Client: The target is a DUF6950 family protein from Sinorhizobium: MRETLAQFIAANSAMPWTPGGAVDCCLALAEWAIWLGYPDPAAHLRGAYEPGQGQLDILARYGGALPLVASCAAAIGGRPVAVPEIGNIGVVGSARNPLRQFGVIHDGHSWLTRTPTGWTTVSAKALGIWKI

The starting antibody Fv, numbered sequentially along each chain, is: VH: QVQLQHSGGGLEQPGGSLRISCAASGFDFDNAQMSWVRQAPGKGLQWVSTIKPRTGITHYADSVRGRFTVSRDTSKNMVYLQMNSLRVEDTALYYCVKEDVVDDFWGQGTLVTVSS VL: DIQMTQSPATLSVSPGETVTLSCRASQSLYDYLAWYRHKAGQAPMILVSGGNLLDSGAPARFSGSGYGTEFTLTITSLQSEDFAVYYCLQYLEFPYTFGQGTKVEVK

The predicted pose of the binder on its target:
Amino acid sequence: MRETLAQFIAANSAMPWTPGGAVDCCLALAEWAIWLGYPDPAAHLRGAYEPGQGQLDILARYGGALPLVASCAAAIGGRPVAVPEIGNIGVVGSARNPLRQFGVIHDGHSWLTRTPTGWTTVSAKALGIWKI
Amino acid sequence: QVQLQHSGGGLEQPGGSLRISCAASGFDFDNAQMSWVRQAPGKGLQWVSTIKPRTGITHYADSVRGRFTVSRDTSKNMVYLQMNSLRVEDTALYYCVKEDVVDDFWGQGTLVTVSS
Amino acid sequence: DIQMTQSPATLSVSPGETVTLSCRASQSLYDYLAWYRHKAGQAPMILVSGGNLLDSGAPARFSGSGYGTEFTLTITSLQSEDFAVYYCLQYLEFPYTFGQGTKVEVK
């Protein structure tokens, strides 16, 4: 798991940041699932929104990143867990503000999120964690 | 409730050293990103340094790199800024800032004055 | 380093007016831009961040707009506490950089 996650992070960091297309902080979780051999759980989201306001509108439509990631995780047989392990996907952020929720992957020590410049550590309350 | 309490400010001479401190409570300190931001008299805000949660990776503004060191003591919930080789242009009100992807919180600041 | 340029430098207005402040970045920030209000004697207050999202503690009269290199902050119906200095901050990459500030003062 540790070596395969590191290879994914390196390869995915080289992909262009394209919210609603190839990579954003939530679509990067779908890319991780594809890397692990799952069918694309976010196929229905690609091309469905534009960067910026379009991204916010799609989050508002689904009620935030948490229900969106939860539905995608369920579609590939992901299981909710309470304690994160390396390779688990998650959502961190505000339970009260659904537009301030972010997709993350656990590296065994920290939550990582995808930004325009690559992957970085991030801290916030974990709202959901799934093993895939 | 998030609280950030400053200490350690004061007057120093150019070339001197000073350590300023920020005591944190009301949040998970180990998982917080902490930053220092300063404002010199009559000037705008300037980011000074950041220490990342868990990894402890540090970043610095060019104007302070090699002279200032940010650190934390998780057992005491403290963030420090060690300021060496002080210059007059380091005179400023220094803010401690707690960040996450949801919100930020600012301390009240501590004044550092560097003059002959 | 990403350079941030704010305009205007100073804006003289009356209470109740609507104003728009501008921030320009030297390269795309995507939506990694925040706006702060800074009154003398107080810590800066975050107003808007992360794709023009209003902070939960910020008054509803504030709204952000922009993506990439051009961003604006609009203040509708200025209140007495809004006569302050406003800063934009890029937090896409280190070193984080503030704009030089826009002073909003009473006419």

Consultant: Every structure and binding outcome here comes from computation, and none has been measured.

Client: Taking H: and L: as the binder's heavy and light chains, and unprefixed residues as the target's, what happens to binding with L:L53F?

Consultant: It is predicted to stay roughly unchanged. In CDR-L2, the leucine rests against L56, L99 and R100, and its backbone hydrogen-bonds to R100. Phenylalanine keeps those neighbours but loses the bond, while H:D100 and H:V101 pick up contacts around S123 and A124. This largely greasy patch seems to accept either hydrophobic side chain. The starting design remains the reference, our best so far.

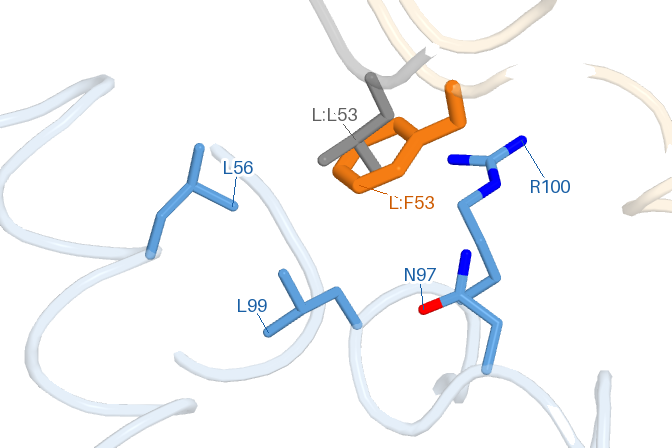
L:L53F beside L56, N97, L99 and R100, with the old side chain gray, the new one orange and the target's residues blue. In every panel, a dashed line is a polar contact in that particular model; some don't hold up in repeat predictions, and the text doesn't count them.

Client: How would you tag L:L53Y: better, worse or tie?

Consultant: Worse, by prediction. Tyrosine touches the same residues and also drops the backbone bond to R100. Elsewhere, H:V101 gains a backbone bond to R100 and H:N31 loses its own to S123. Since phenylalanine is tolerated, the extra hydroxyl may be poorly suited to lying near the target's leucines.

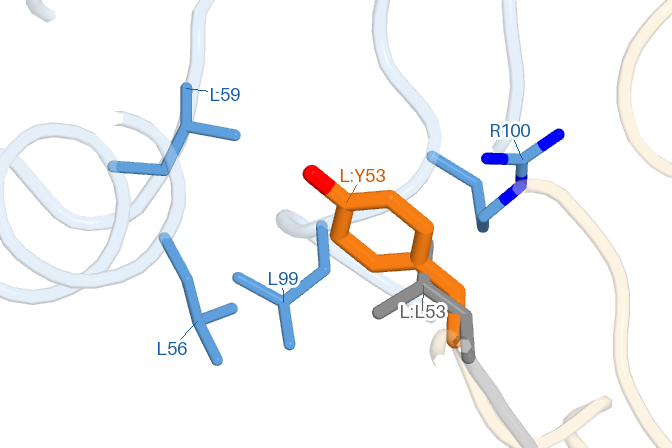
L:L53Y with target residues L56, L59, L99 and R100.

Client: A quick check on L:Y30D+L:S49L+L:L92G: gain, loss or wash?

Consultant: A predicted loss. In CDR-L1, aspartate leaves the tyrosine's place against W17 and P116 and touches P19. Leucine at framework position L:49 cannot replace the serine's hydrogen bond to R100, and glycine in CDR-L3 only grazes P116 and T117, which the leucine covered. The binder shifts, making new bonds to D107 and S110, but losing those to T120 and S123 and bringing H:D28 near the like-charged D107. No single mutation can be assigned the blame.

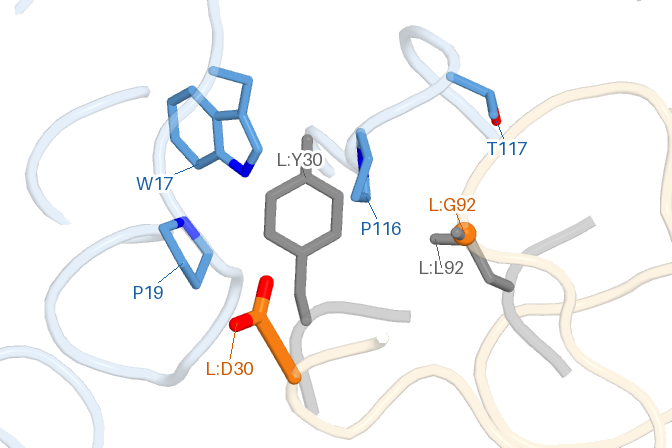
L:Y30D and L:L92G with target residues W17, P19, P116 and T117.

Client: Imagine a variant differing from the reference only by L:Y30R. How would its affinity compare?

Consultant: Its predicted affinity is far lower. The tyrosine lies against W17 and P116, ring-shaped side chains that suit an aromatic partner. With arginine the complex cannot be modelled reliably, so there are no new contacts to interpret. A flexible, charged chain is plausibly a poor substitute for that flat ring.

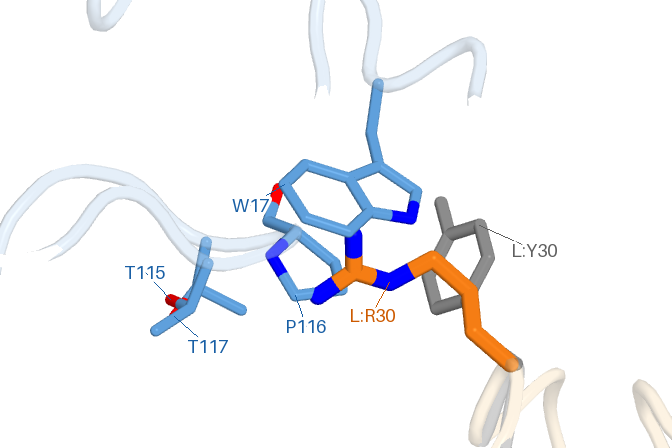
L:Y30R laid onto the reference pose, with target residues W17, T115, P116 and T117.

Client: Is the L:L92I variant a weaker or stronger partner?

Consultant: Weaker, the prediction says. Leucine nestles against both P116 and T117. Isoleucine keeps P116 but trades the snug contact with T117 for a hydrogen bond from its own backbone. The two are similarly hydrophobic, so shape is the likely issue: isoleucine branches closer to the backbone and may cover this loop less well.

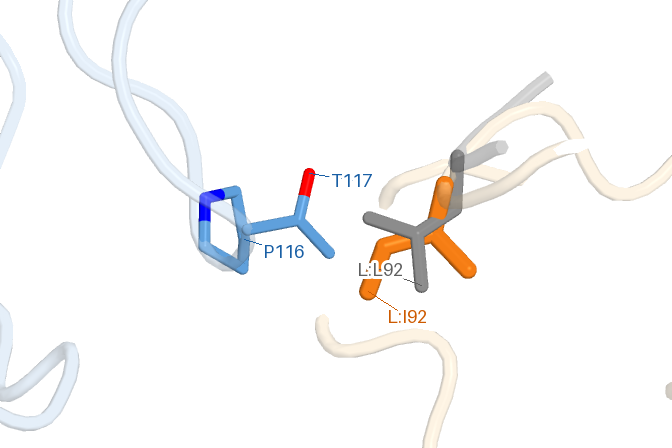
L:L92I with target residues P116 and T117.

Client: Does H:E99L reduce how well the binder holds the target?

Consultant: No, the modelled hold becomes firmer. This CDR-H3 glutamate only brushes S123, and leucine has no consistent target contact, but the binder settles differently. H:D28 takes over from H:N31 in making a backbone bond to S123, H:N31 now bonds to S110 and the backbone of H109, and H:V101 leaves F102 and V122. The benefit looks indirect, perhaps from removing a poorly accommodated charge or reshaping the loop. This variant becomes the reference.

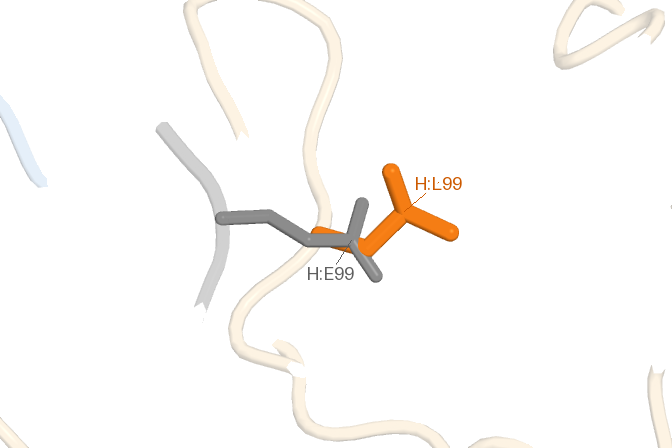
H:E99L, with no target residue close enough to be drawn.

Client: What happens if we go with H:K52S+L:S49W+L:L53Q?

Consultant: Predicted binding gets much weaker. In CDR-H2, the short serine loses the lysine's hydrogen bond to T120. Tryptophan at L:49 still touches R100 but gives up the bond to it, while glutamine at L:53 swaps close packing with R100 for a hydrogen bond. H:D100 also loses its bond to the S123 backbone, H:V102 leaves A124, and L:Y30 leaves W17. The new polar contact apparently cannot offset such widespread losses, whichever mutation drives them.

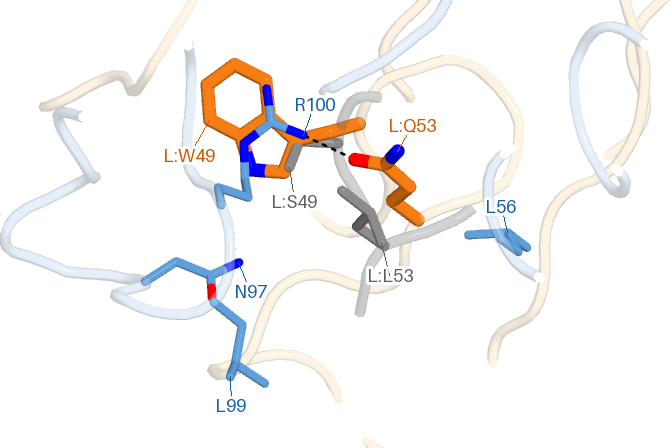
L:L53Q and L:S49W with target residues L56, N97, L99 and R100.

Client: On the current reference, is L:Y30R better, worse or a tie?

Consultant: Far worse, as computed. Arginine keeps the tyrosine's contact with P116 but loses W17, and L:L92 comes away from T117. That suggests the ring both covers W17 and helps seat the neighbouring light-chain loop.

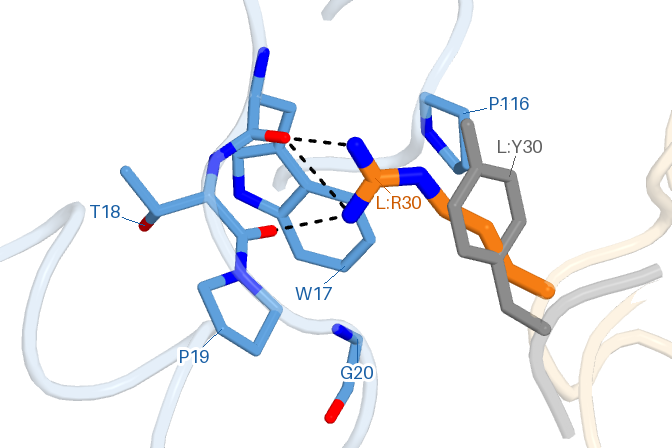
L:Y30R with target residues W17, T18, P19, G20 and P116.

Client: Gain, loss or wash for H:A32G+H:R54L+H:D100I?

Consultant: A large predicted loss. In the reference, H:A32 in CDR-H1 skims S123, H:R54 leans on H109, and H:D100 hydrogen-bonds to the S123 backbone. The variant yields no trustworthy arrangement of the complex. Isoleucine's side chain cannot make that bond, leucine shortens the reach toward H109, and glycine may loosen its loop, but these possibilities cannot be separated.

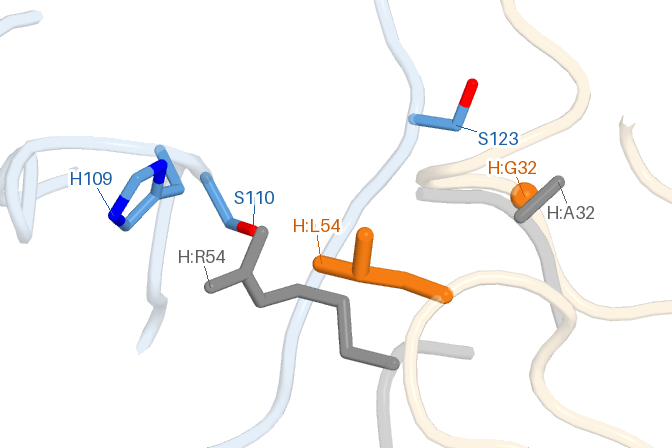
H:R54L and H:A32G laid onto the reference pose, with target residues H109, S110 and S123.

Client: How would affinity compare with H:D104E+L:Y32F+L:L53F?

Consultant: It is expected to be higher than the reference's. At H:104, either acid only just reaches R96. At L:32, phenylalanine keeps the tyrosine's contacts with T115 and P116, so these don't seem to need the hydroxyl. The clearest change is at L:53, where leucine now touches only R100 and phenylalanine spans L56, N97, L99 and R100. H:N31 also gains contact with T121, and H:D100 with V122.

Wider hydrophobic coverage could explain the gain, but L:L53F alone was a tie on the starting design, so credit belongs to the combination. All three mutations carry forward into the new reference.

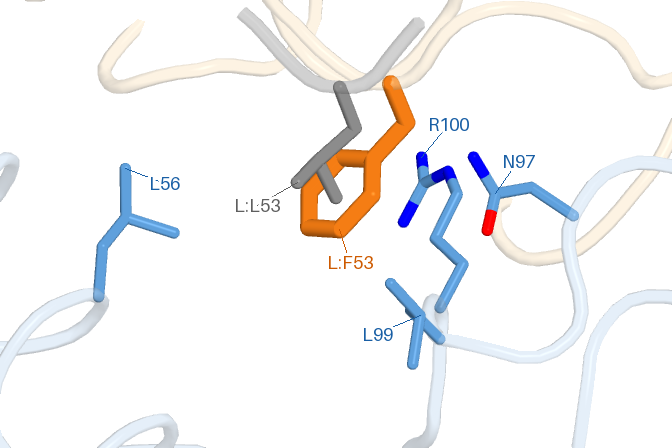
L:L53F with target residues L56, N97, L99 and R100.

Client: Is H:K52Y+H:D100E+H:V101T a weaker or stronger partner?

Consultant: Much weaker, it appears from the prediction. In the reference, H:K52 is only marginally in contact with T120. H:D100 lies against V122 and bonds to the S123 backbone, while H:V101 touches T120 and bonds to R100 through its own backbone. The variant has no dependable modelled placement. Glutamate keeps the charge but may overreach, threonine adds polarity, and tyrosine adds bulk; any of them could disturb the fit.

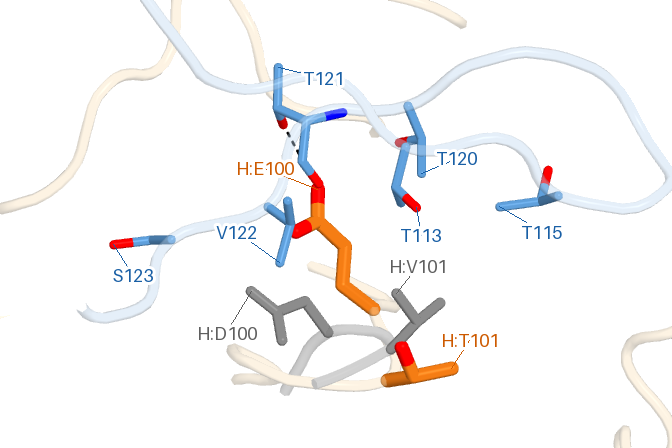
H:V101T and H:D100E with target residues T113, T115, T120, T121, V122 and S123.

Client: Does H:P53L+H:D100L+H:V102T reduce the hold?

Consultant: Yes, the predicted hold is greatly reduced. The reference has H:P53 against T121 and H:V102 tucked among S94, F102, V122 and A124. Where the variant would sit is too uncertain to read contacts from. Leucine removes the proline's rigidity at H:53 and the bonding carboxylate at H:100, and threonine puts a hydroxyl into a mostly nonpolar site. Every variant changing H:D100 has fared badly, though always alongside other mutations.

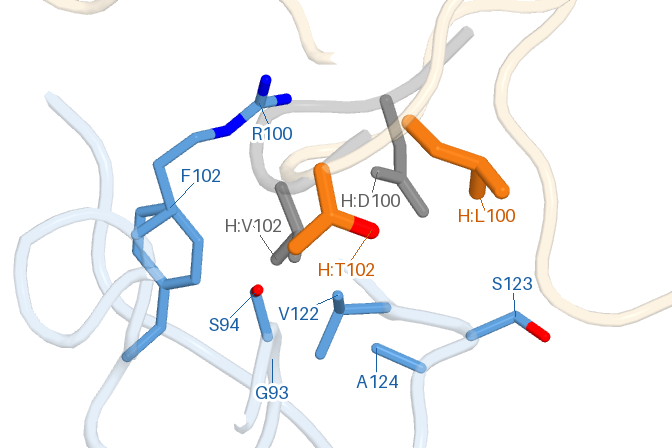
H:V102T and H:D100L with target residues G93, S94, R100, F102, V122, S123 and A124.

Client: And what happens with L:Y30R on this reference?

Consultant: Binding is predicted to get much weaker. Arginine hydrogen-bonds to the backbones of W17 and T18 and touches T18 and P116, but it no longer lies against W17 as tyrosine does. With the same outcome on each reference, the likely lesson is that aromatic packing here is worth more than added hydrogen bonds.

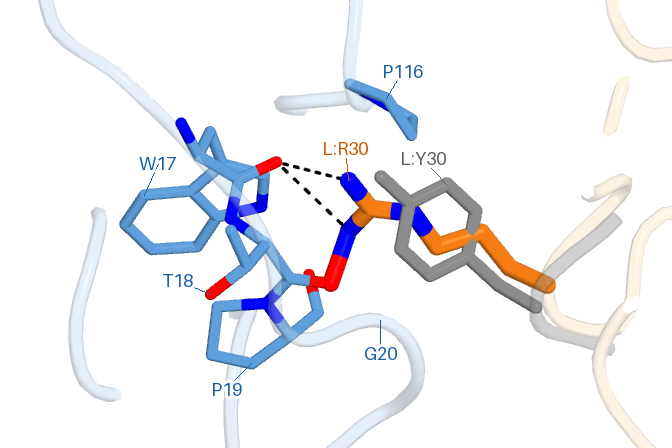
L:Y30R with target residues W17, T18, P19, G20 and P116.

Client: Better, worse or tie for L:F32M?

Consultant: Approximately a tie in the predictions. Methionine keeps the phenylalanine's contact with P116 but gives up T115, and L:F53 loses touch with L99. The contacts don't explain why this costs so little, though a nonpolar group against P116 may be enough. The reference keeps phenylalanine.

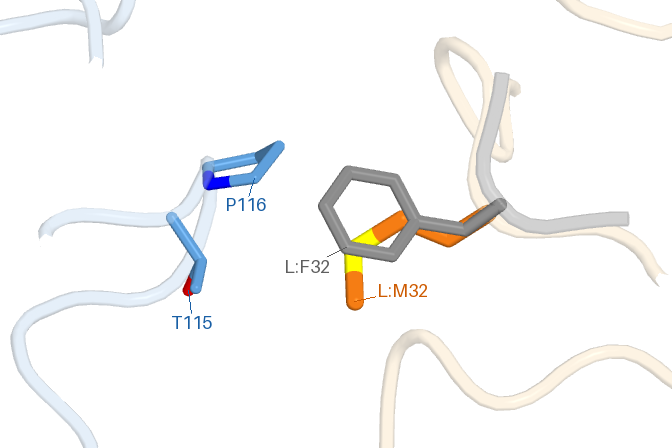
L:F32M with target residues T115 and P116.

Client: Which design is best overall?

Consultant: The one carrying H:E99L+H:D104E+L:Y32F+L:L53F, which has a confidently modelled interface and is predicted to bind far better than the start: VH: QVQLQHSGGGLEQPGGSLRISCAASGFDFDNAQMSWVRQAPGKGLQWVSTIKPRTGITHYADSVRGRFTVSRDTSKNMVYLQMNSLRVEDTALYYCVKLDVVDEFWGQGTLVTVSS VL: DIQMTQSPATLSVSPGETVTLSCRASQSLYDFLAWYRHKAGQAPMILVSGGNFLDSGAPARFSGSGYGTEFTLTITSLQSEDFAVYYCLQYLEFPYTFGQGTKVEVK

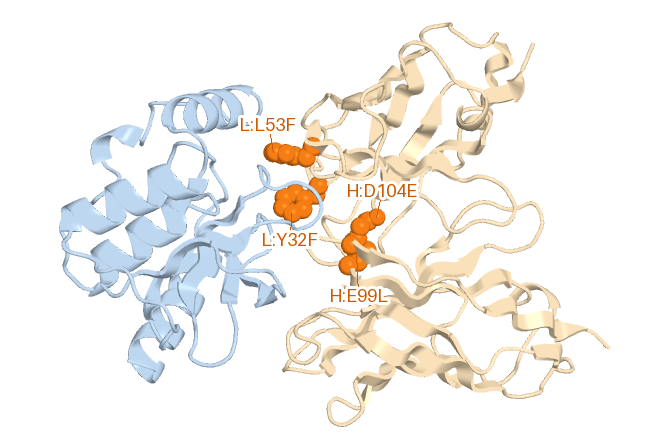
The whole final complex, with the target pale blue, the binder pale orange and the side chains that differ from the start as orange spheres.

Client: So what does this target want from a binder?

Consultant: The predictions favor nonpolar cover over W17 and the T115 to T117 loop: tyrosine at L:30, leucine at L:92, and phenylalanine or methionine at L:32. Around L56, L99 and R100, they favor leucine or phenylalanine at L:53, with the small L:S49 and L:Y91 hydrogen-bonding to R100.

On the heavy chain, they favor leucine over glutamate at H:99. They also support keeping H:D100 bonded to the S123 backbone, H:V101 against T120 and H:V102 against F102 and V122, although that evidence comes from combined mutations. H:N31 and H:R54 bond to S110, H:D103 bonds along S94 to R96, and L:D55 forms a salt bridge with R96, but none of these is tested individually.

The predictions argue against arginine at L:30, isoleucine at L:92 and tyrosine at L:53, and against changing several heavy-chain contact residues at once.